# Reading a Nanobody Interface on Ribosomal Protein bL21

The target is the large ribosomal subunit protein bL21 from Agathobacter rectalis.

Target sequence: MYAIIATGGKQYKVSEGDIITIEKLGVEAGEKVTFDQVLVVGGDDLKVGDPTVAGATVEASVVKEGRAKKVIVYKYKRKTGYHKKNGHRQAFTQVKIEKING

Starting nanobody, the first parent sequence: QVQLVESGGGLVQAGGSLRLSCAASGRTFSISMMGWFRQAPGKEREFVAAINGSGGDTYYADSVKGRFTISRDNAKNTVYLQMNSLKPEDTAVYYCAAADASYSGKPTEYFFQYWGQGTQVTVSS

Folding the sequences together gives this model.
């Protein structure tokens, strides 16, 4: 059995036991998150939402949060060094899919 | 999108009560957790209370626990904050917030994608 969930403006196809990386939620490792935006529940029977499957949820636990690794920064030794760029790294949450309630 | 509109703020004497409301409109099927944050002048915005979409579990900041009660009416897509035994320290702009997932614990502001414009609560001595 699988589900398609929507969170953070993106969609994810998930099965129980999957580990996925999503937009940062500001949560601690070991905490539980429930996704209520379930667009599809698939397996033996197919349920397609309008726009969500009523009563369907996906329970997950937080593995970790972090930021994408920043790539190399050369800057203040240049003669043109007045111009500098703020390093921006994508923040993320990694979760393990514990249960699909279809 | 989702729009959140707060109401119910105002001036109240210490020891008094006030009830805030926040009505959601738009794509409300995307809302799971709803909550309240507040910001006093010169301070960082802080968590007040939240209520999960599934199961209806509630979470409170320690400073308001026992005095404030969060509840929701899913048929109206509305969350409420009943504030009792108000203190001058509760003076702040109160913001309604909503998220597309539910969290078991006290959420940070990063958890919420949708925010209201705020309603002023002033508690006089």
């Amino acid at each position: 059995m699988y589900a398609i969930i929507a969170t953070g403006g993106k969609q994810y196809k998930v099965s129980e036991g999957d580990i996925i990386t999503i937009e940062k939620l500001g949560v601690e490792a070991g905490e539980k998150v429930t996704f209520d935006q379930v667009l599809v529940v698939g397996g033996d029977d197919l349920k397609v939402g309008d726009p969500t499957v009523a009563g369907a949820t996906v329970e997950a636990s937080v593995v970790k949060e972090g930021r994408a690794k920043k790539v190399i920064v050369y800057k203040y030794k240049r003669k043109t060094g007045y111009h500098k760029k703020n390093g921006h790294r994508q923040a993320f949450t990694q979760v393990k899919i514990e249960k699909i309630n279809g | 999108q989702v729009q959140l509109v707060e109401s119910g703020g105002g001036l109240v004497q210490a020891g008094g009560s006030l009830r805030l409301s926040c009505a959601a409109s738009g794509r409300t099927f995307s809302i799971s957790m709803m909550g309240w944050f507040r910001q006093a002048p010169g301070k960082e915005r802080e968590f007040v209370a939240a209520i999960n979409g599934s199961g209806g579990d509630t979470y409170y900041a320690d400073s308001v626990k026992g005095r404030f009660t969060i509840s929701r009416d899913n048929a109206k897509n509305t969350v409420y904050l009943q504030m009792n035994s108000l203190k001058p320290e509760d003076t702040a702009v109160y913001y309604c917030a909503a998220a597309d997932a539910s969290y078991s614990g006290k959420p940070t502001e990063y958890f919420f994608q949708y925010w209201g414009q705020g309603t002023q609560v002033t508690v006089s001595s």

Every structure here, and every verdict on binding, is computed; none comes from a laboratory measurement.

## 1. D100F

Is predicted binding impaired by D100F, a mutation in CDR3? No, it is preserved: the variant is expected to bind about as well as the parent sequence, which stays unchanged. What does the binder's Asp100 do? Its side chain hydrogen-bonds to the target's Thr7 and to the backbone of Gly8, and it rests against Thr7. Phe100 gives up both bonds and lies against Gly8 instead. Nearby, the binder's Ala101 reaches Leu25 and Gln113 bonds to the backbone of Lys24, while Phe29 leaves Pro51 and Phe111 loses its backbone pairing with Leu25. Perhaps the large ring's contact makes up for the lost polar ones.

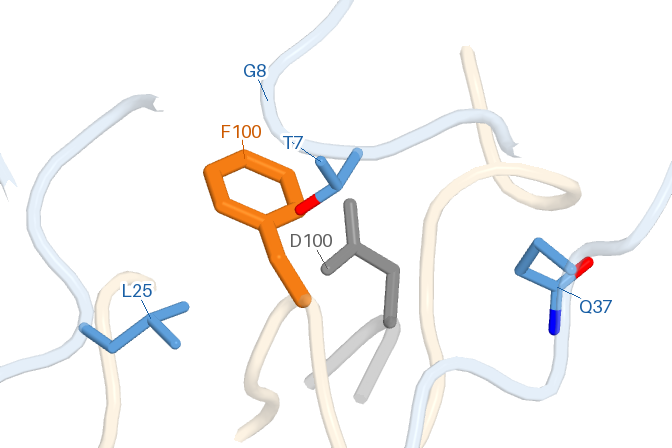
Close-up of D100F, with the old side chain in gray, the new one in orange and the target's Thr7, Gly8, Leu25 and Gln37 in blue. These views use one predicted model apiece and draw its polar contacts as dashes; some don't hold up in repeat predictions, and the text doesn't count them.

## 2. F111E

Is the F111E variant, also changed in CDR3, predicted to strengthen or weaken binding to the target? Predicted to weaken it, so the parent sequence keeps its phenylalanine. Phe111 sits against the target's Leu25 and Val27, and its backbone pairs with that of Leu25. What replaces this? The model finds no position for the variant that can be trusted, so there are no new contacts to read. A likely reason is charge: glutamate is a poor match for two greasy side chains that an aromatic ring covers well.

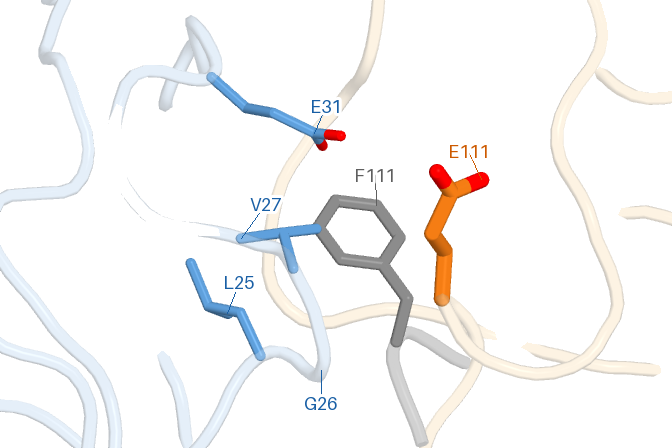
Close-up of F111E beside the target's Leu25, Gly26, Val27 and Glu31.

## 3. T108I

Is the T108I variant better, worse, or the same as the parent sequence for predicted binding? Worse, and the mutation is not kept. Yet how much does Thr108 do? It lies in CDR3 and only grazes the target's Leu25 and Gly26. With Ile108 the model again offers no reliable placement. So slight an original contact does not explain the drop, and the cause stays open.

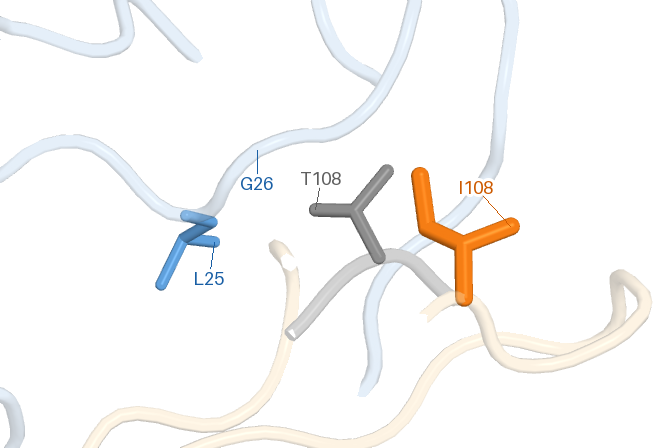
Close-up of T108I beside the target's Leu25 and Gly26.

## 4. A101V

Is predicted binding impaired by A101V, in the middle of CDR3? Not at all; it is greatly enhanced, and Val101 joins the parent sequence from here on. Ala101 touches just one target residue, Phe35. Val101 touches Phe35, Leu25 and Val33. The price is the backbone pairing between the binder's Phe111 and Leu25, which disappears. Why might the trade pay? Valine is larger than alanine and just as nonpolar, so it probably covers more of this greasy patch.

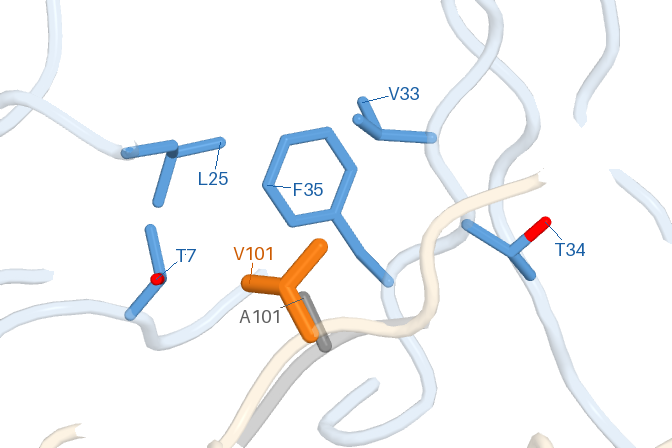
Close-up of A101V beside the target's Thr7, Leu25, Val33, Thr34 and Phe35.

## 5. S102N

Is the S102N variant, changed at the next CDR3 position, predicted to strengthen or weaken binding to the target? Predicted to strengthen it, and Asn102 is carried forward. Ser102 pairs with the target's Thr34 backbone to backbone, and its side chain adds nothing. Asn102 keeps that pairing, and its side chain also bonds to the backbone of Thr34, bonds to Asp36 and rests against Thr34. The binder's Ser32 no longer leans on Asp36, though its hydrogen bond there remains. The longer, polar amide side chain probably earns the gain through these added contacts.

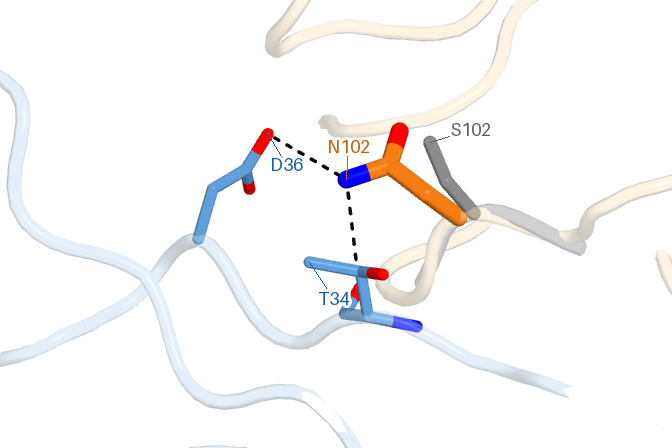
Close-up of S102N beside the target's Thr34 and Asp36.

## 6. N102T

Is the N102T variant better, worse, or the same as the parent sequence for predicted binding? Far worse, so Asn102 stays. What survives? Thr102 still pairs with the backbone of the target's Thr34 and still hydrogen-bonds to Asp36. What goes is the side chain's bond to the backbone of Thr34, along with its contact against that residue. Threonine is shorter and has no amide, which may be why it cannot do both jobs. Still, so large a drop seems more than these losses alone explain.

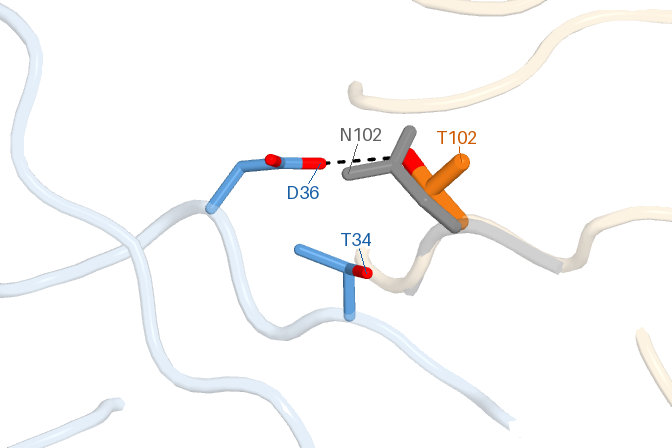
Close-up of N102T beside the target's Thr34 and Asp36.

## 7. D100A

Is predicted binding impaired by D100A? Yes, severely, and the parent sequence keeps Asp100. The aspartate's hydrogen bonds to the target's Thr7 and to the backbone of Gly8 both vanish, and Ala100 merely brushes Thr7 and Gln37. The neighbors shift too: the binder's Val101 loses Val33, and Asn102 no longer rests against Thr34. Alanine has neither a polar group to replace the bonds nor the bulk to build a new contact, which probably accounts for much of the loss.

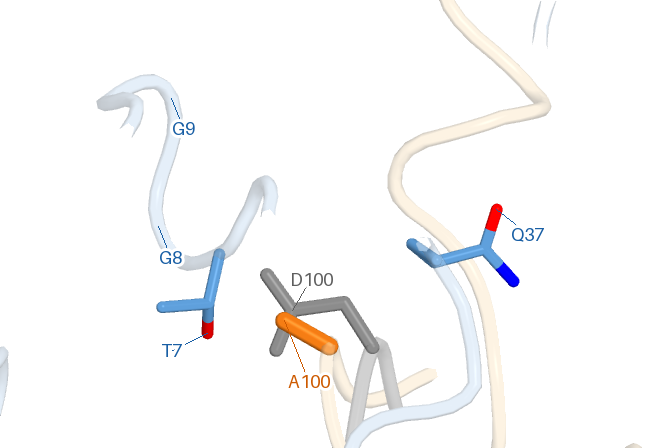
Close-up of D100A beside the target's Thr7, Gly8, Gly9 and Gln37.

## 8. I31P

Is the I31P variant, changed in CDR1, predicted to strengthen or weaken binding to the target? Predicted to weaken it greatly, so Ile31 remains. But what does Ile31 hold on to? Nothing steady on the target. Pro31 just skims Gln37, and the side chain of the binder's Asn102 loses its bond to the backbone of Thr34. Those contacts hardly account for the fall. One possibility is that Ile31 matters for the shape of its loop rather than for touching the target, but the contacts cannot confirm it.

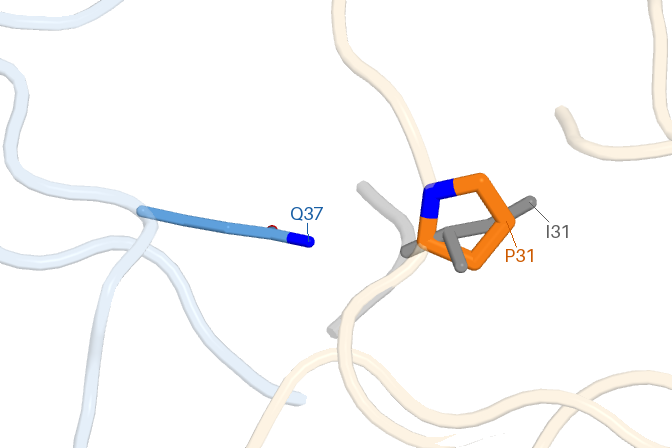
Close-up of I31P beside the target's Gln37.

## 9. F111L

Is the F111L variant better, worse, or the same as the parent sequence for predicted binding? Worse, and Phe111 is kept. In the current parent, Phe111 sits against the target's Leu25 and Val27. Leu111 keeps Leu25, and even regains a backbone pairing with it, but loses Val27. The binder's Tyr110 now reaches Leu25, while Val101 loses Val33 and Asn102 loses both its side-chain bond to the backbone of Thr34 and its contact against that residue. Leucine is nonpolar but smaller than phenylalanine and has no ring, so it probably covers too little here.

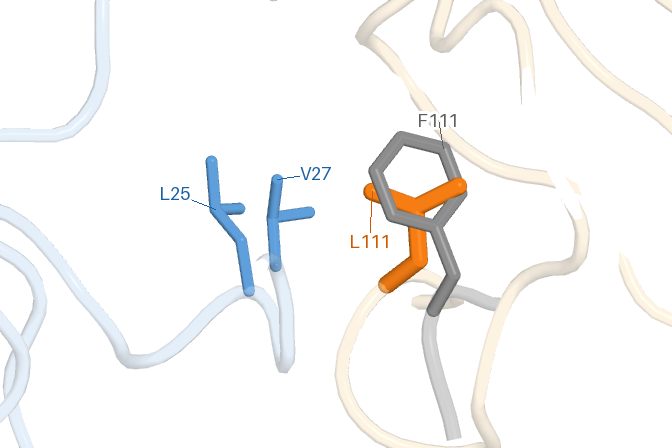
Close-up of F111L beside the target's Leu25 and Val27.

## 10. S54T

Is predicted binding impaired by S54T, in CDR2? No, it is preserved, and the parent sequence stays as it was. Ser54 lightly touches the target's Thr34, Asp36 and Thr57. Thr54 forms a hydrogen bond to Asp36, and in CDR1 the backbone of Phe29 and the side chain of Ser32 each bond to Gln37. Should extra bonds not help? Here they bring no predicted gain, and the contacts do not say why. The swap itself is mild, since both side chains carry a hydroxyl.

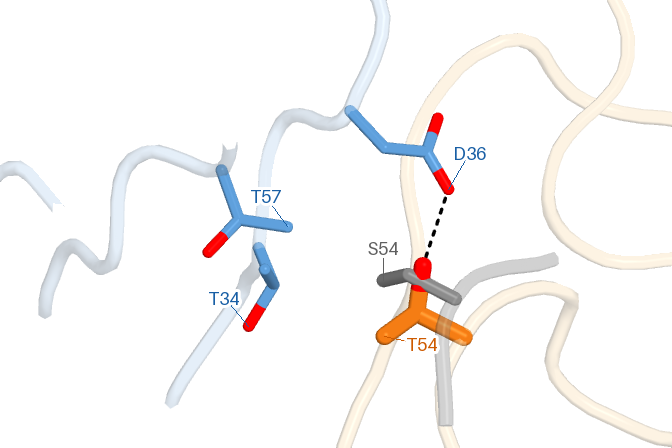
Close-up of S54T beside the target's Thr34, Asp36 and Thr57.

## 11. S104W

Is the S104W variant, back in CDR3, predicted to strengthen or weaken binding to the target? Predicted to weaken it, so Ser104 stays. Ser104 pairs backbone to backbone with the target's Lys32 and rests against it. Trp104 loses that pairing and lies against Thr34 instead. The binder's Asn102 also loses its side-chain bonds to the backbone of Thr34 and to Asp36. A plausible reading is size: tryptophan may be too bulky to fit here without disturbing what surrounds it.

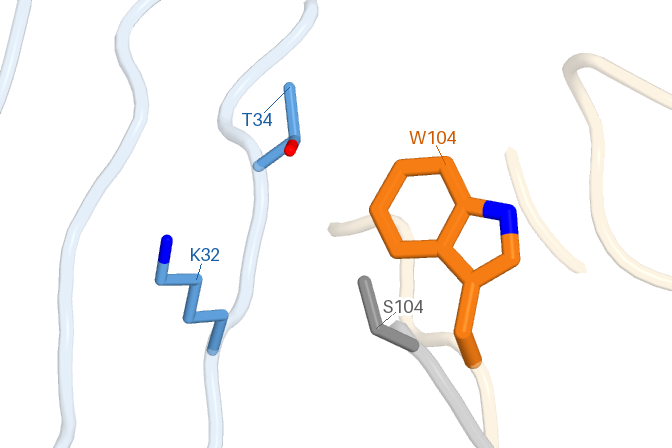
Close-up of S104W beside the target's Lys32 and Thr34.

## 12. I31Q

Is the I31Q variant better, worse, or the same as the parent sequence for predicted binding? Far worse, and Ile31 remains. Does the new residue fail to find the target? No: Gln31 rests against Asp36, and the binder's Arg27 gains a salt bridge to Asp36 and a contact with Gln37. Against that, Phe29 leaves Pro51, and Asn102 loses its side-chain bond to the backbone of Thr34 and its contact there. New contacts in CDR1 thus come with losses elsewhere, but the tally does not clearly explain so large a drop.

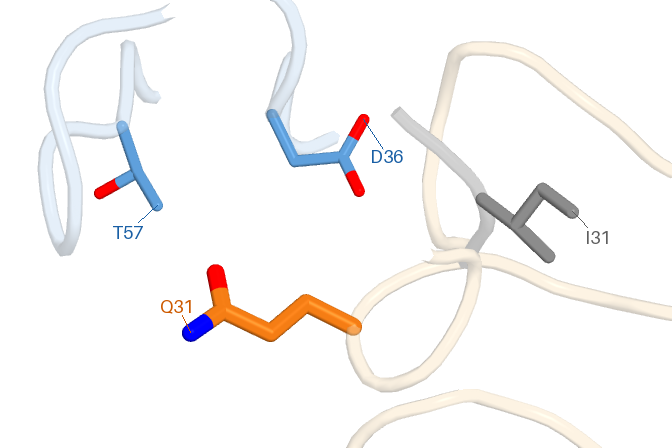
Close-up of I31Q beside the target's Asp36 and Thr57, with the old binder laid onto the new pose.

## 13. Y103S

Is predicted binding impaired by Y103S, in CDR3? Yes, severely impaired, so Tyr103 stays in the parent sequence. Tyr103 lies against the target's Val27 and Glu31 and hydrogen-bonds to Glu31. Ser103 loses all of this and only skims Lys32. A new bond from the binder's Ser32 to Gln37 does not rescue the prediction. Serine is small and polar, so it probably leaves the surface around Val27 uncovered.

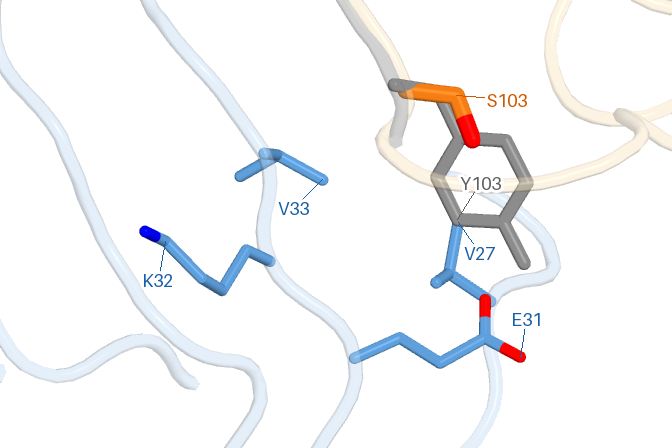
Close-up of Y103S beside the target's Val27, Glu31, Lys32 and Val33.

## 14. S32E

Is the S32E variant, changed in CDR1, predicted to strengthen or weaken binding to the target? Predicted to weaken it greatly, and Ser32 is retained. Which target residue does Ser32 meet? Asp36, through a hydrogen bond. For Glu32 the model gives no dependable arrangement, so no replacement contact can be described. Charge offers a likely reason: glutamate and Asp36 are both negative and should repel each other.

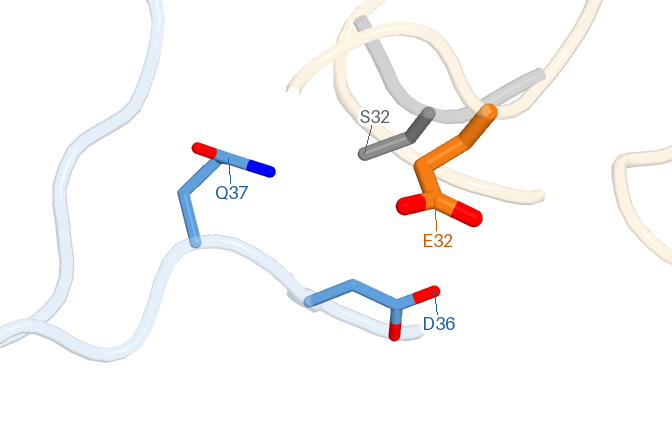
Close-up of S32E beside the target's Asp36 and Gln37.

## 15. I31L

Is the I31L variant better, worse, or the same as the parent sequence for predicted binding? Far worse, even though leucine is isoleucine's close cousin, and Ile31 is kept. Leu31 rests against the target's Asp36. The binder's Arg27 forms a salt bridge to Asp36 and touches Gln37, and Tyr110 reaches Leu25. Meanwhile Phe29 leaves Pro51, Asp100 loses its bond to Thr7, and Asn102 loses its side-chain bond to the backbone of Thr34. Gains and losses are mixed, so they leave the size of the drop unexplained. A role for Ile31 in shaping the loop remains only a possibility.

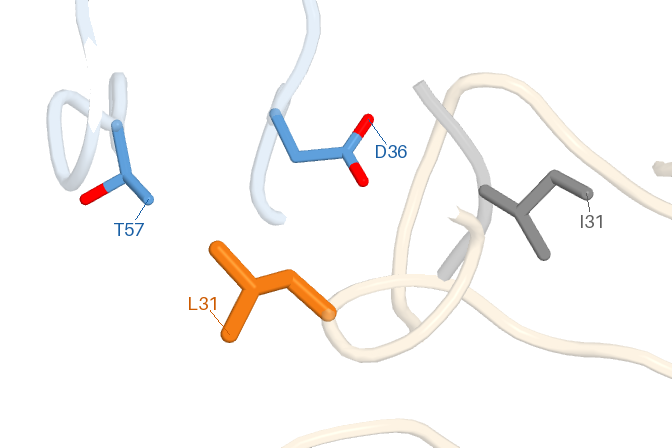
Close-up of I31L beside the target's Asp36 and Thr57, with the old binder laid onto the new pose.

## 16. Y103L

Is predicted binding impaired by Y103L? Not at all; it is enhanced, and Leu103 enters the parent sequence. Leu103 still lies against the target's Val27 and Glu31, just as Tyr103 does. Only the hydrogen bond to Glu31 is gone. Can losing a bond be harmless? Apparently so in this model: a nonpolar side chain with enough bulk to cover Val27 may matter more here than the polar link.

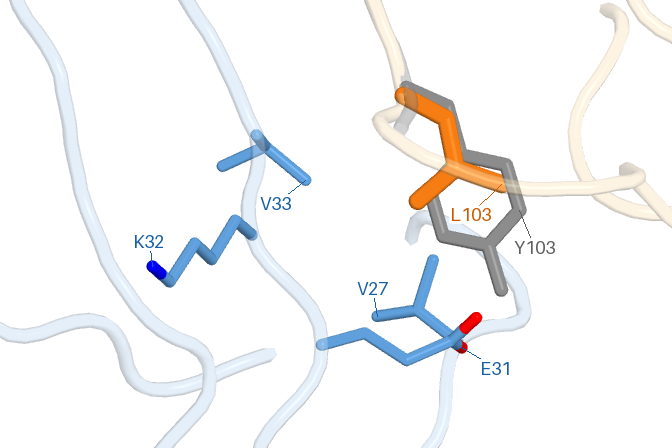
Close-up of Y103L beside the target's Val27, Glu31, Lys32 and Val33.

## 17. S54G

Is the S54G variant, changed in CDR2, predicted to strengthen or weaken binding to the target? Neither; predicted binding stays about the same, and the parent sequence keeps Ser54. In this parent, Ser54 hydrogen-bonds to the target's Asp36. Gly54 has no side chain to do so and just grazes that residue, while the binder's Tyr110 comes to rest against Lys24. The Ser54 bond therefore probably contributes little.

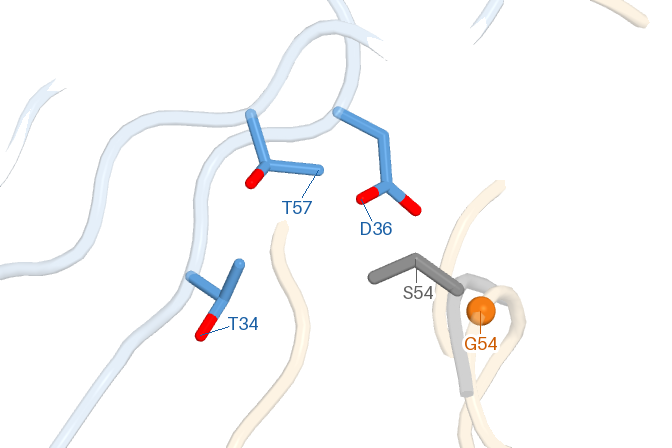
Close-up of S54G beside the target's Thr34, Asp36 and Thr57.

## The final design

The best design overall is the last parent sequence, which carries A101V/S102N/Y103L. It is predicted to bind far better than the starting nanobody.

Final sequence: QVQLVESGGGLVQAGGSLRLSCAASGRTFSISMMGWFRQAPGKEREFVAAINGSGGDTYYADSVKGRFTISRDNAKNTVYLQMNSLKPEDTAVYYCAAADVNLSGKPTEYFFQYWGQGTQVTVSS

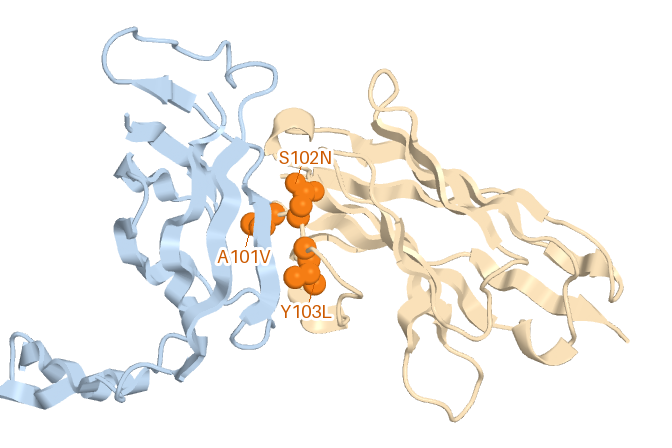
The whole final complex, with the target in pale blue, the binder in pale orange and the side chains that differ from the start as orange spheres.

## What this target wants from a binder

What do the predictions favor? Above all, a CDR3 that lies along the target's Leu25 to Asp36 stretch and alternates its chemistry. Positions 101, 103 and 111 call for nonpolar side chains of the right size. Valine is favored over alanine at 101, leucine over tyrosine and tyrosine over serine at 103, and phenylalanine over leucine or glutamate at 111.

Between them, position 102 favors asparagine, which bonds to Thr34 and Asp36; serine does less well and threonine fares poorly. Position 104 favors a small serine over tryptophan. At position 100, aspartate serves Thr7 and Gly8 well. Phenylalanine matches it, though only in the starting background, while alanine is strongly disfavored.

In CDR1, position 32 favors a small polar serine facing Asp36, and a negative charge there is best avoided. Ile31 is best left alone: proline, glutamine and leucine are all strongly disfavored, for reasons the contacts do not settle. Thr108 is also better kept than changed to isoleucine, again without a clear cause. Position 54 in CDR2 is forgiving, with serine, threonine and glycine predicted to be about equal.

The broader lesson is to match greasy with greasy, keep acids away from Asp36, and not to count contacts alone, since several variants gain some and are still predicted to bind no better, or worse.